# Side-chain recognition between a nanobody and a glutathione S-transferase

The target was the bacterial glutathione S-transferase GST-6.0, and the binder was a 125-residue nanobody (VHH).

Target sequence: MSITLHHVPFSRSFRVLWLLEELGLSAQIVMHSIRAGTMRQPDMRALSPAGRVPALEIDGMCLFESGAIVEYLAETHPEAGLAALPGTPDRARYLQMVHFAETQASLLEQLNMSHVFLRDPAQASPTVIKLTTMRLHATLGALESLLGDQEFLLAQGFSAADIMMGFNLFAAPYYVDLAEFPKLCAYRDRIAARPAYVAARAKDGEQEFYTQDFYPVPEGA

Starting nanobody: QVQLQESGGGLVQAGGSLRLSCAASGRIRSIYLMGWYRQAPGKEREFVATILVSGLTYYADSVKGRFTISRDNAKNTVYLQMNSLKPEDTAVYYCAATLNWHVVTGERESDYKYWGQGTQVTVSS

Predicted complex (target, then binder):
């Protein structure tokens, strides 16, 4: 059965690219560009109704929502041990961390919109940027505490929850100085050292939207 | 704009030790990754060691077990303790830094935006 991933470099579709490497699954990667508007084309909209990535063609269907795709692949390949299945000790925390990762990624997307995707930066709201950055910062503090002294988010070890959250920790430094959270820094480096992550990063492609290493909250906000 | 200033170079006999320091200034945010490169006369500049803000380190094979990199995040300063020095360690040692959190190991020169002017290390027989 062929697998096709619709992907934009440095976006949430990287979660799926990385998971495919962790599972040892081969996939055709179709590159999309936000800048070129390729996700708005009719054939892409037929696969992903909102014109967003990731979109995964697998088993005669097309899935969207990175969280759903990650959970589906982890559950349908249980030999990899990346899901916490119903009835297992880590199940509740697994669900919490997968969904918390989406809450945090939504804040990152809002900051991307304000700092990166506006044609005219003066259209951004400094107050909204400040409040969104404060909320992102709070989620990082919560994550630091929830991780504690654990190596990974689940007691069972590395899981799809780490893939979901790992993307966020590679994106967050554009908006928050991650050095404020020593345990998250060590955790991020630990998951980035995985061979599957390295392989996925090599396939990620060139990003087309960040122009700065850090986007501060505007002064006066 | 980050500025890097190396110190601690000099002349030492084979088997001896030196400690290099590199202080970063002009930066109000943490520097993600700092490292050391070296260039011997007539050779290309080569990777020596790198350290991430988390304390994670990487070393070139030629220096493993002899060199130790460390950093003081509060001072944005990186150190290279060089023990059991050999004549082939003779080179100009350059400090390098990047703010780019997508760099994984820092083993490539292209990973770094900021470079110091270098400090000479000479190891005599």
């Amino acid at each position: 059965m062929s697998i096709t991933l619709h992907h934009v470099p440095f976006s949430r579709s990287f979660r799926v690219l990385w998971l495919l490497e962790e599972l040892g699954l081969s996939a055709q990667i179709v590159m999309h560009s936000i800048r070129a508007g390729t996700m708005r084309q009719p054939d892409m909209r037929a696969l992903s109704p909102a014109g967003r990535v990731p979109a995964l063609e697998i088993d005669g269907m097309c899935l969207f929502e990175s969280g759903a795709i990650v959970e589906y692949l982890a559950e349908t390949h249980p030999e990899a041990g990346l899901a916490a299945l119903p009835g297992t000790p880590d199940r509740a925390r697994y669900l919490q961390m997968v969904h918390f990762a989406e809450t945090q990624a939504s804040l990152l997307e809002q900051l991307n919109m304000s700092h990166v995707f506006l044609r005219d930066p003066a259209q951004a709201s400094p107050t909204v940027i400040k409040l969104t950055t404060m909320r992102l910062h709070a989620t990082l503090g919560a994550l630091e505490s929830l991780l504690g002294d654990q190596e990974f988010l689940l007691a069972q070890g590395f899981s799809a929850a780490d893939i979901m959250m790992g993307f966020n920790l590679f994106a967050a430094p554009y908006y928050v100085d991650l050095a404020e959270f020593p345990k998250l820094c060590a955790y991020r480096d630990r998951i980035a050292a995985r061979p599957a992550y390295v392989a996925a990063r090599a396939k990620d492609g060139e990003q087309e939207f960040y122009t700065q290493d850090f986007y501060p909250v505007p002064e006066g906000a | 704009q980050v500025q890097l200033q190396e110190s601690g170079g000099g002349l030492v006999q084979a088997g001896g030790s030196l400690r290099l320091s590199c202080a970063a200034s002009g930066r109000i945010r943490s520097i993600y990754l700092m490292g050391w490169y070296r260039q011997a006369p007539g050779k290309e500049r080569e990777f020596v060691a790198t350290i991430l803000v988390s304390g994670l380190t990487y070393y070139a094979d030629s220096v493993k077990g002899r060199f130790t990199i460390s950093r003081d995040n509060a001072k944005n300063t990186v150190y290279l303790q060089m023990n059991s020095l050999k004549p082939e360690d003779t080179a100009v040692y350059y400090c390098a830094a990047t703010l780019n959190w997508h760099v994984v190991t820092g083993e490539r020169e292209s990973d770094y935006k900021y470079w110091g002017q270098g400090t000479q290390v000479t190891v005599s027989s």

The site was mostly helical. On the target, Phe170, Pro173, Tyr174, Leu178 and Cys185 offered nonpolar surface, alongside the charged Arg188, Asp189 and Arg201. Loops contributed Phe10, Asp177, Asp213 and Phe214.

All structures and binding changes described here were computed from modelled interfaces, and none was measured. Residues are numbered sequentially along each chain, without an antibody numbering scheme. Each step made one replacement in the running best, initially the starting nanobody.

## 1. Arg29→Leu

Arg29, in the binder's first complementarity-determining region (CDR1), lay against target Phe214. Swapping in leucine gave a weaker predicted binder, and arginine stayed.

The variant could not be placed reliably on the target, so its contacts were unknown. Leucine may have lacked the reach or the positive charge suited to a surface bearing Asp177.

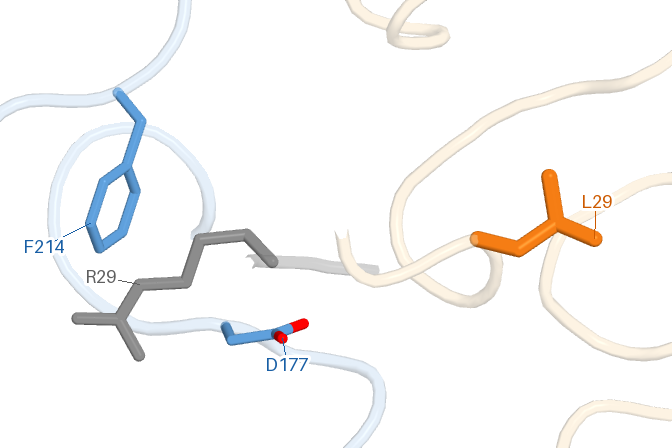
Arg29→Leu laid onto the earlier design's pose, with the old side chain gray, the new one orange, and target Asp177 and Phe214 blue. These views use one predicted model apiece and draw its polar contacts as dashes; the text goes by what most predictions agree on, which may be fewer bonds.

## 2. Leu99→Asn

Leu99 of CDR3 rested on target Asp213. When the binder carried asparagine instead, its predicted affinity rose, and this variant became the running best.

Asn99 only grazed Asp213, while binder Arg29 gained contact with target Asp177. The benefit plausibly came from withdrawing a hydrophobic group from a carboxylate that prefers water or polar neighbors.

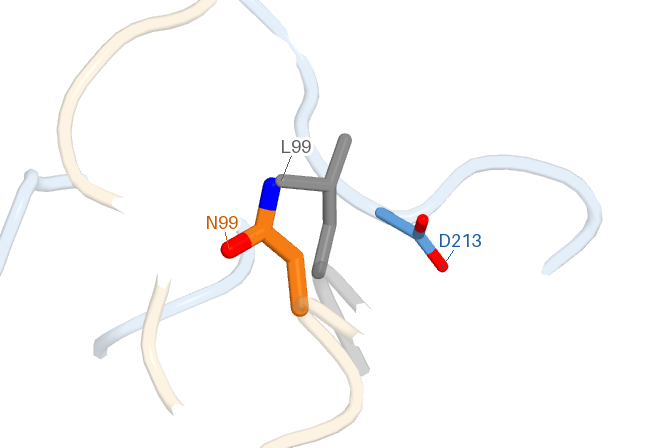
Leu99→Asn beside target Asp213.

## 3. Val104→Leu

In the running best, Val104 of CDR3 touched target Ala192. The Val104→Leu mutant was predicted to bind far more avidly and was carried forward.

Leu104 made only glancing contact with target Ala192, Tyr197, Val198 and Arg201. Elsewhere, binder Trp101 reached target Ala179, and the backbone of binder His102 gained a hydrogen bond to target Arg201. Binder Val53 left target Cys185, and binder Lys113 lost its salt bridge to target Asp213. Leucine's own contacts hardly explained so large a gain, which may have reflected better seating of CDR3.

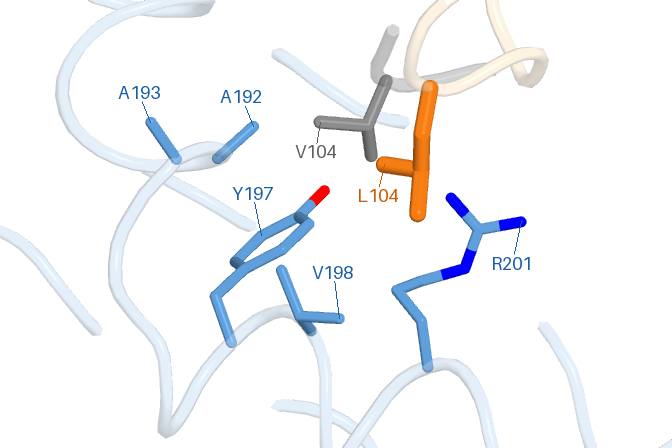
Val104→Leu among target Ala192, Tyr197, Val198 and Arg201.

## 4. Trp101→Glu

Trp101 of CDR3 nestled against target Pro173, Leu178, Ala179, Cys185 and Arg188, and its backbone hydrogen-bonded to that arginine. The sequence containing glutamate was predicted to bind far more loosely and was set aside.

No dependable pose emerged. A small, charged side chain was probably a poor substitute for the broad indole ring on this largely nonpolar patch, even with Arg188 nearby.

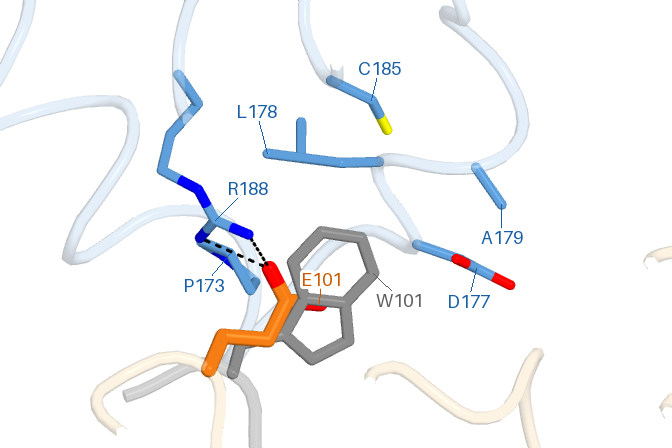
Trp101→Glu with target Pro173, Leu178, Ala179, Cys185 and Arg188.

## 5. Ser30→Tyr

Ser30 of CDR1 formed a hydrogen bond to target Asp177. With tyrosine swapped in, the binder ended up much weaker in the prediction, so serine was retained.

Tyr30 lay on target Ala179 without that bond, and binder Arg29 also lost contact with Asp177. The bulky ring apparently disturbed a close polar fit that its new packing could not replace.

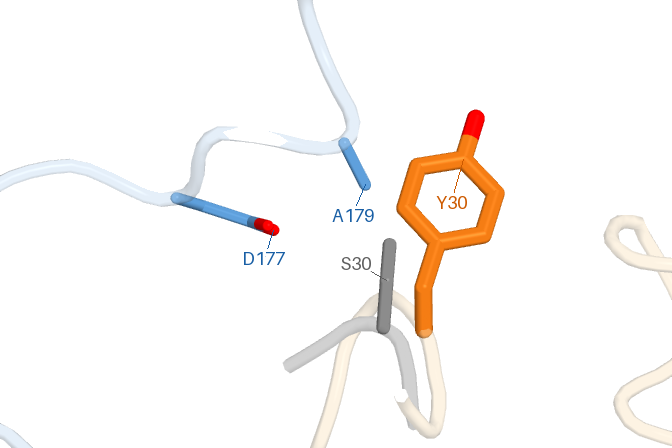
Ser30→Tyr near target Asp177 and Ala179.

## 6. Arg29→Ile

Binder Arg29 now contacted both Asp177 and Phe214 of the target. When the binder carried isoleucine here, its computed affinity fell sharply, and the running best stood.

Ile29 found no lasting partner, and the nanobody shifted. Binder Ile31 met target Asp213 and Phe214, and binder Tyr32 hydrogen-bonded to Asp213. However, binder Leu56 left target Asp189, and binder Trp101 left target Pro173 and Leu178. Arginine thus seemed to help maintain an orientation on which the other loops depended.

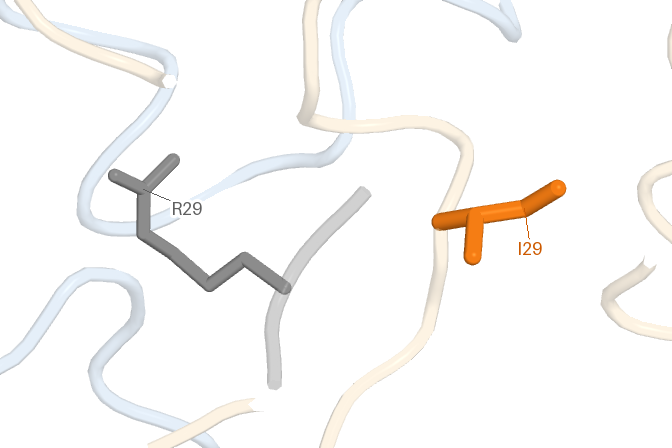
Arg29→Ile, with the old binder laid onto the new pose and no target residue near enough to be drawn.

## 7. His102→Asp

His102 of CDR3 leaned on target Phe170 and Tyr174 and hydrogen-bonded to the Phe170 backbone, while its own backbone bonded to target Arg201. The His102→Asp mutant was expected to bind about as well as the running best and was not adopted.

Asp102 kept the Arg201 bond but exchanged the other contacts for packing against target Phe10. The imidazole ring therefore appeared dispensable, perhaps because the backbone bond persisted and the new contact offset the losses.

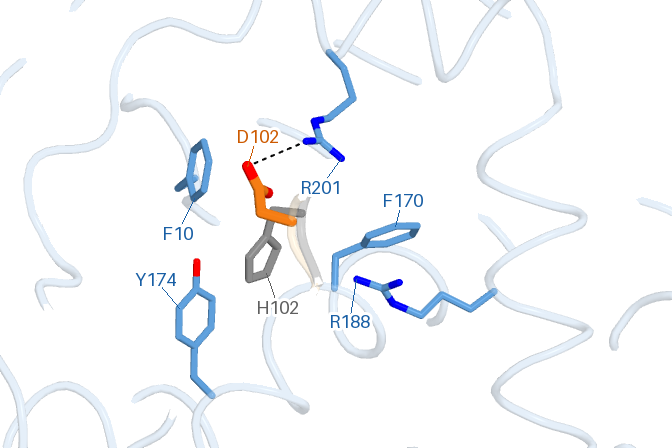
His102→Asp with target Phe10, Phe170, Tyr174 and Arg201.

## 8. Trp101→Phe

Binder Trp101 still spanned the target patch between Pro173 and Arg188. The sequence containing phenylalanine bound more loosely in the model, and tryptophan stayed.

Phe101 kept target Pro173 and Arg188, including the backbone bond, and added Tyr174, but lost Leu178, Ala179 and Cys185. Binder His102 lost its hydrogen bonds to target Phe170 and Arg201. New packing by binder Asn99 on target Asp213 and binder Leu104 on target Val198 apparently did not compensate. The smaller ring probably covered too little of the patch.

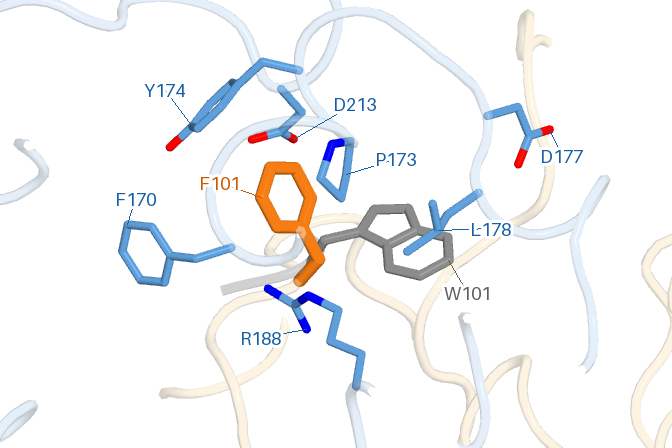
Trp101→Phe with target Pro173, Tyr174, Leu178 and Arg188.

## 9. Ser54→Val

Ser54 of CDR2 sat against target Cys185 and hydrogen-bonded to target Asp189. Swapping in valine produced a far weaker predicted binder, which was dropped.

The variant's position on the target was uncertain. Valine has no hydroxyl to offer Asp189, and its branched side chain may also have crowded the helix.

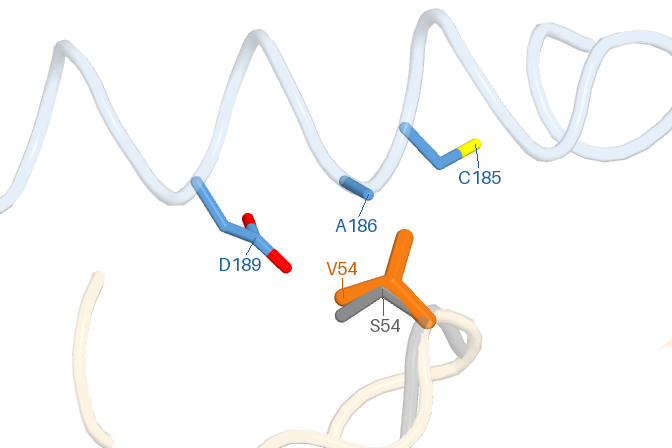
Ser54→Val laid onto the earlier design's pose, beside target Cys185, Ala186 and Asp189.

## 10. His102→Gln

Binder His102 still touched target Phe170 and Tyr174, with hydrogen bonds to the Phe170 backbone and Arg201. When the binder carried glutamine, its modelled affinity rose, making this the new running best.

Gln102 preserved all those interactions and added target Phe10. Its flexible, neutral amide can donate a hydrogen bond, as histidine can and charged aspartate cannot. This probably let it combine contacts that those residues had made separately.

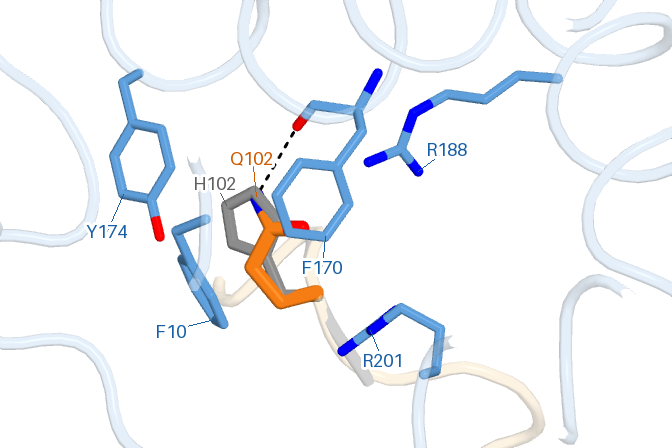
His102→Gln with target Phe10, Phe170, Tyr174 and Arg201.

## 11. Arg29→Met

Binder Arg29 continued to lie across target Asp177 and Phe214. The Arg29→Met mutant was predicted to bind less avidly than the running best and was not kept.

Met29 touched the same residues. Binder Tyr32 gained a hydrogen bond to target Arg188, while binder Gln102 and Leu104 lost packing on target Phe170 and Tyr197, respectively. Since methionine supplied reach without charge, the result suggested that attraction to Asp177 mattered, consistent with the leucine and isoleucine variants.

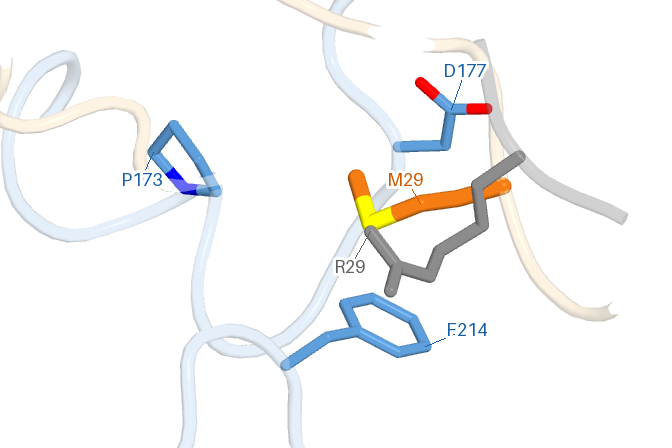
Arg29→Met near target Pro173, Asp177 and Phe214.

## 12. Trp101→Ile

Binder Trp101 covered target Pro173, Leu178, Ala179, Cys185 and Arg188. The sequence containing isoleucine was computed to bind much more loosely, leaving the running best unchanged.

Ile101 touched target Phe170, Pro173, Tyr174 and Arg188, but lost the rest of the patch and the backbone bond. Binder Gln102 lost its hold on Phe170 and Tyr174, although it gained a hydrogen bond to target Arg201. Binder Tyr32 and Asn99 gained packing on target Arg188 and Asp213, respectively. A compact, branched side chain seemingly could neither replace the flat ring nor support its neighbor's fit.

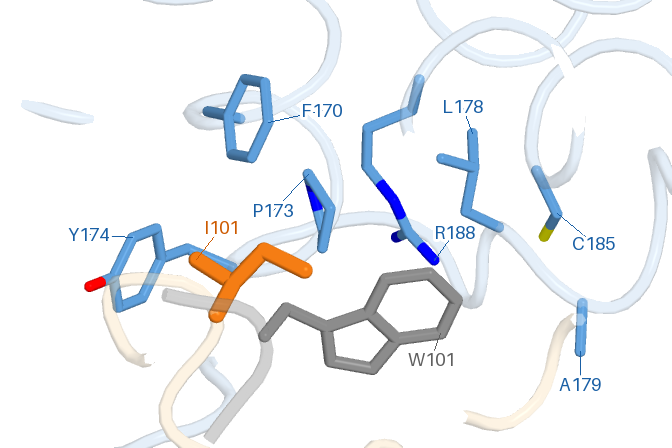
Trp101→Ile with target Phe170, Pro173, Tyr174, Leu178 and Arg188.

## 13. Trp101→Met

The next replacement again concerned binder Trp101, with its broad packing and backbone bond to target Arg188. With methionine swapped in, predicted binding ended up far weaker, and tryptophan was retained.

No trustworthy pose was available to explain the loss. Taken with the other replacements here, it suggested that hydrophobicity alone was insufficient and that aromatic area mattered.

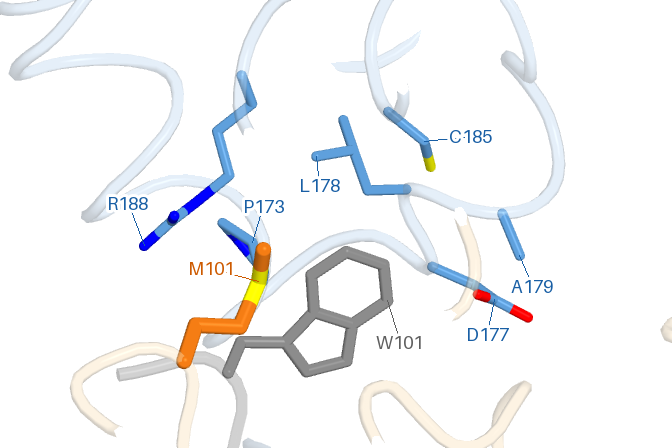
Trp101→Met with target Pro173, Leu178, Ala179, Cys185 and Arg188.

## 14. Tyr32→Asp

Tyr32 of CDR1 merely brushed target Arg188 and Asp189. When the binder carried aspartate, its predicted affinity fell steeply, and tyrosine stayed.

The variant had no well-defined placement, and tyrosine's faint contacts did not account for the size of the loss. Repulsion from Asp189 or lost support for the binder's loops may have contributed.

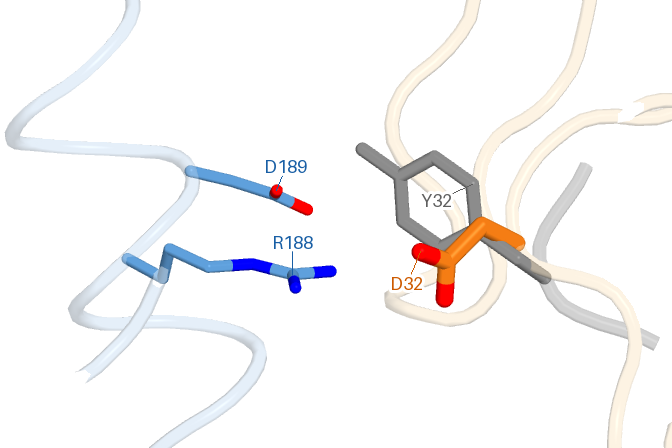
Tyr32→Asp beside target Arg188 and Asp189.

## The final design and the target's preferences

The best design overall carried Leu99→Asn + Val104→Leu + His102→Gln. It was predicted to bind far better than the starting nanobody, with a confidently modelled interface.

Final nanobody: QVQLQESGGGLVQAGGSLRLSCAASGRIRSIYLMGWYRQAPGKEREFVATILVSGLTYYADSVKGRFTISRDNAKNTVYLQMNSLKPEDTAVYYCAATNNWQVLTGERESDYKYWGQGTQVTVSS

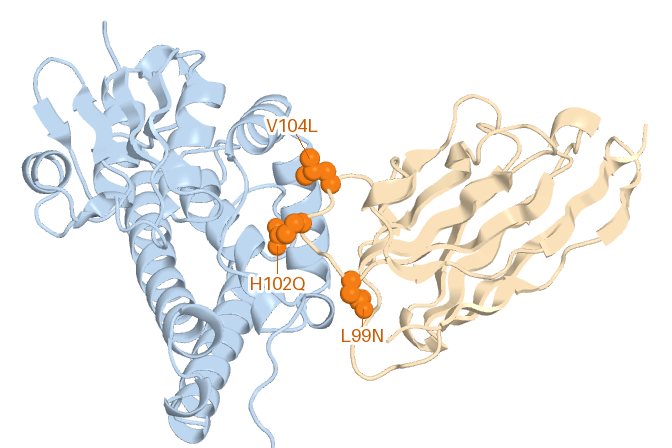
The whole final complex, with the target pale blue, the binder pale orange and the side chains that differ from the start as orange spheres.

The predictions favored an interface centered on CDR3. Binder position 101 called for tryptophan, spread over target Pro173, Leu178, Ala179, Cys185 and Arg188; phenylalanine was the least costly substitute tried. Position 102 did best with glutamine, which bonded to the target's Phe170 backbone amid aromatic rings. Leucine was preferred to valine at 104, near target Tyr197, and polar asparagine to leucine at 99, near target Asp213.

Around this center, the target's aspartates favored charged or polar partners: binder Arg29 and Ser30 at Asp177, and binder Ser54 at Asp189, where the unvaried Leu56 also packed. The predictions argued against uncharged, hydrophobic residues at 29, a bulky ring at 30, valine at 54, smaller side chains at 101, and aspartate in place of Tyr32, however lightly that tyrosine touched the target.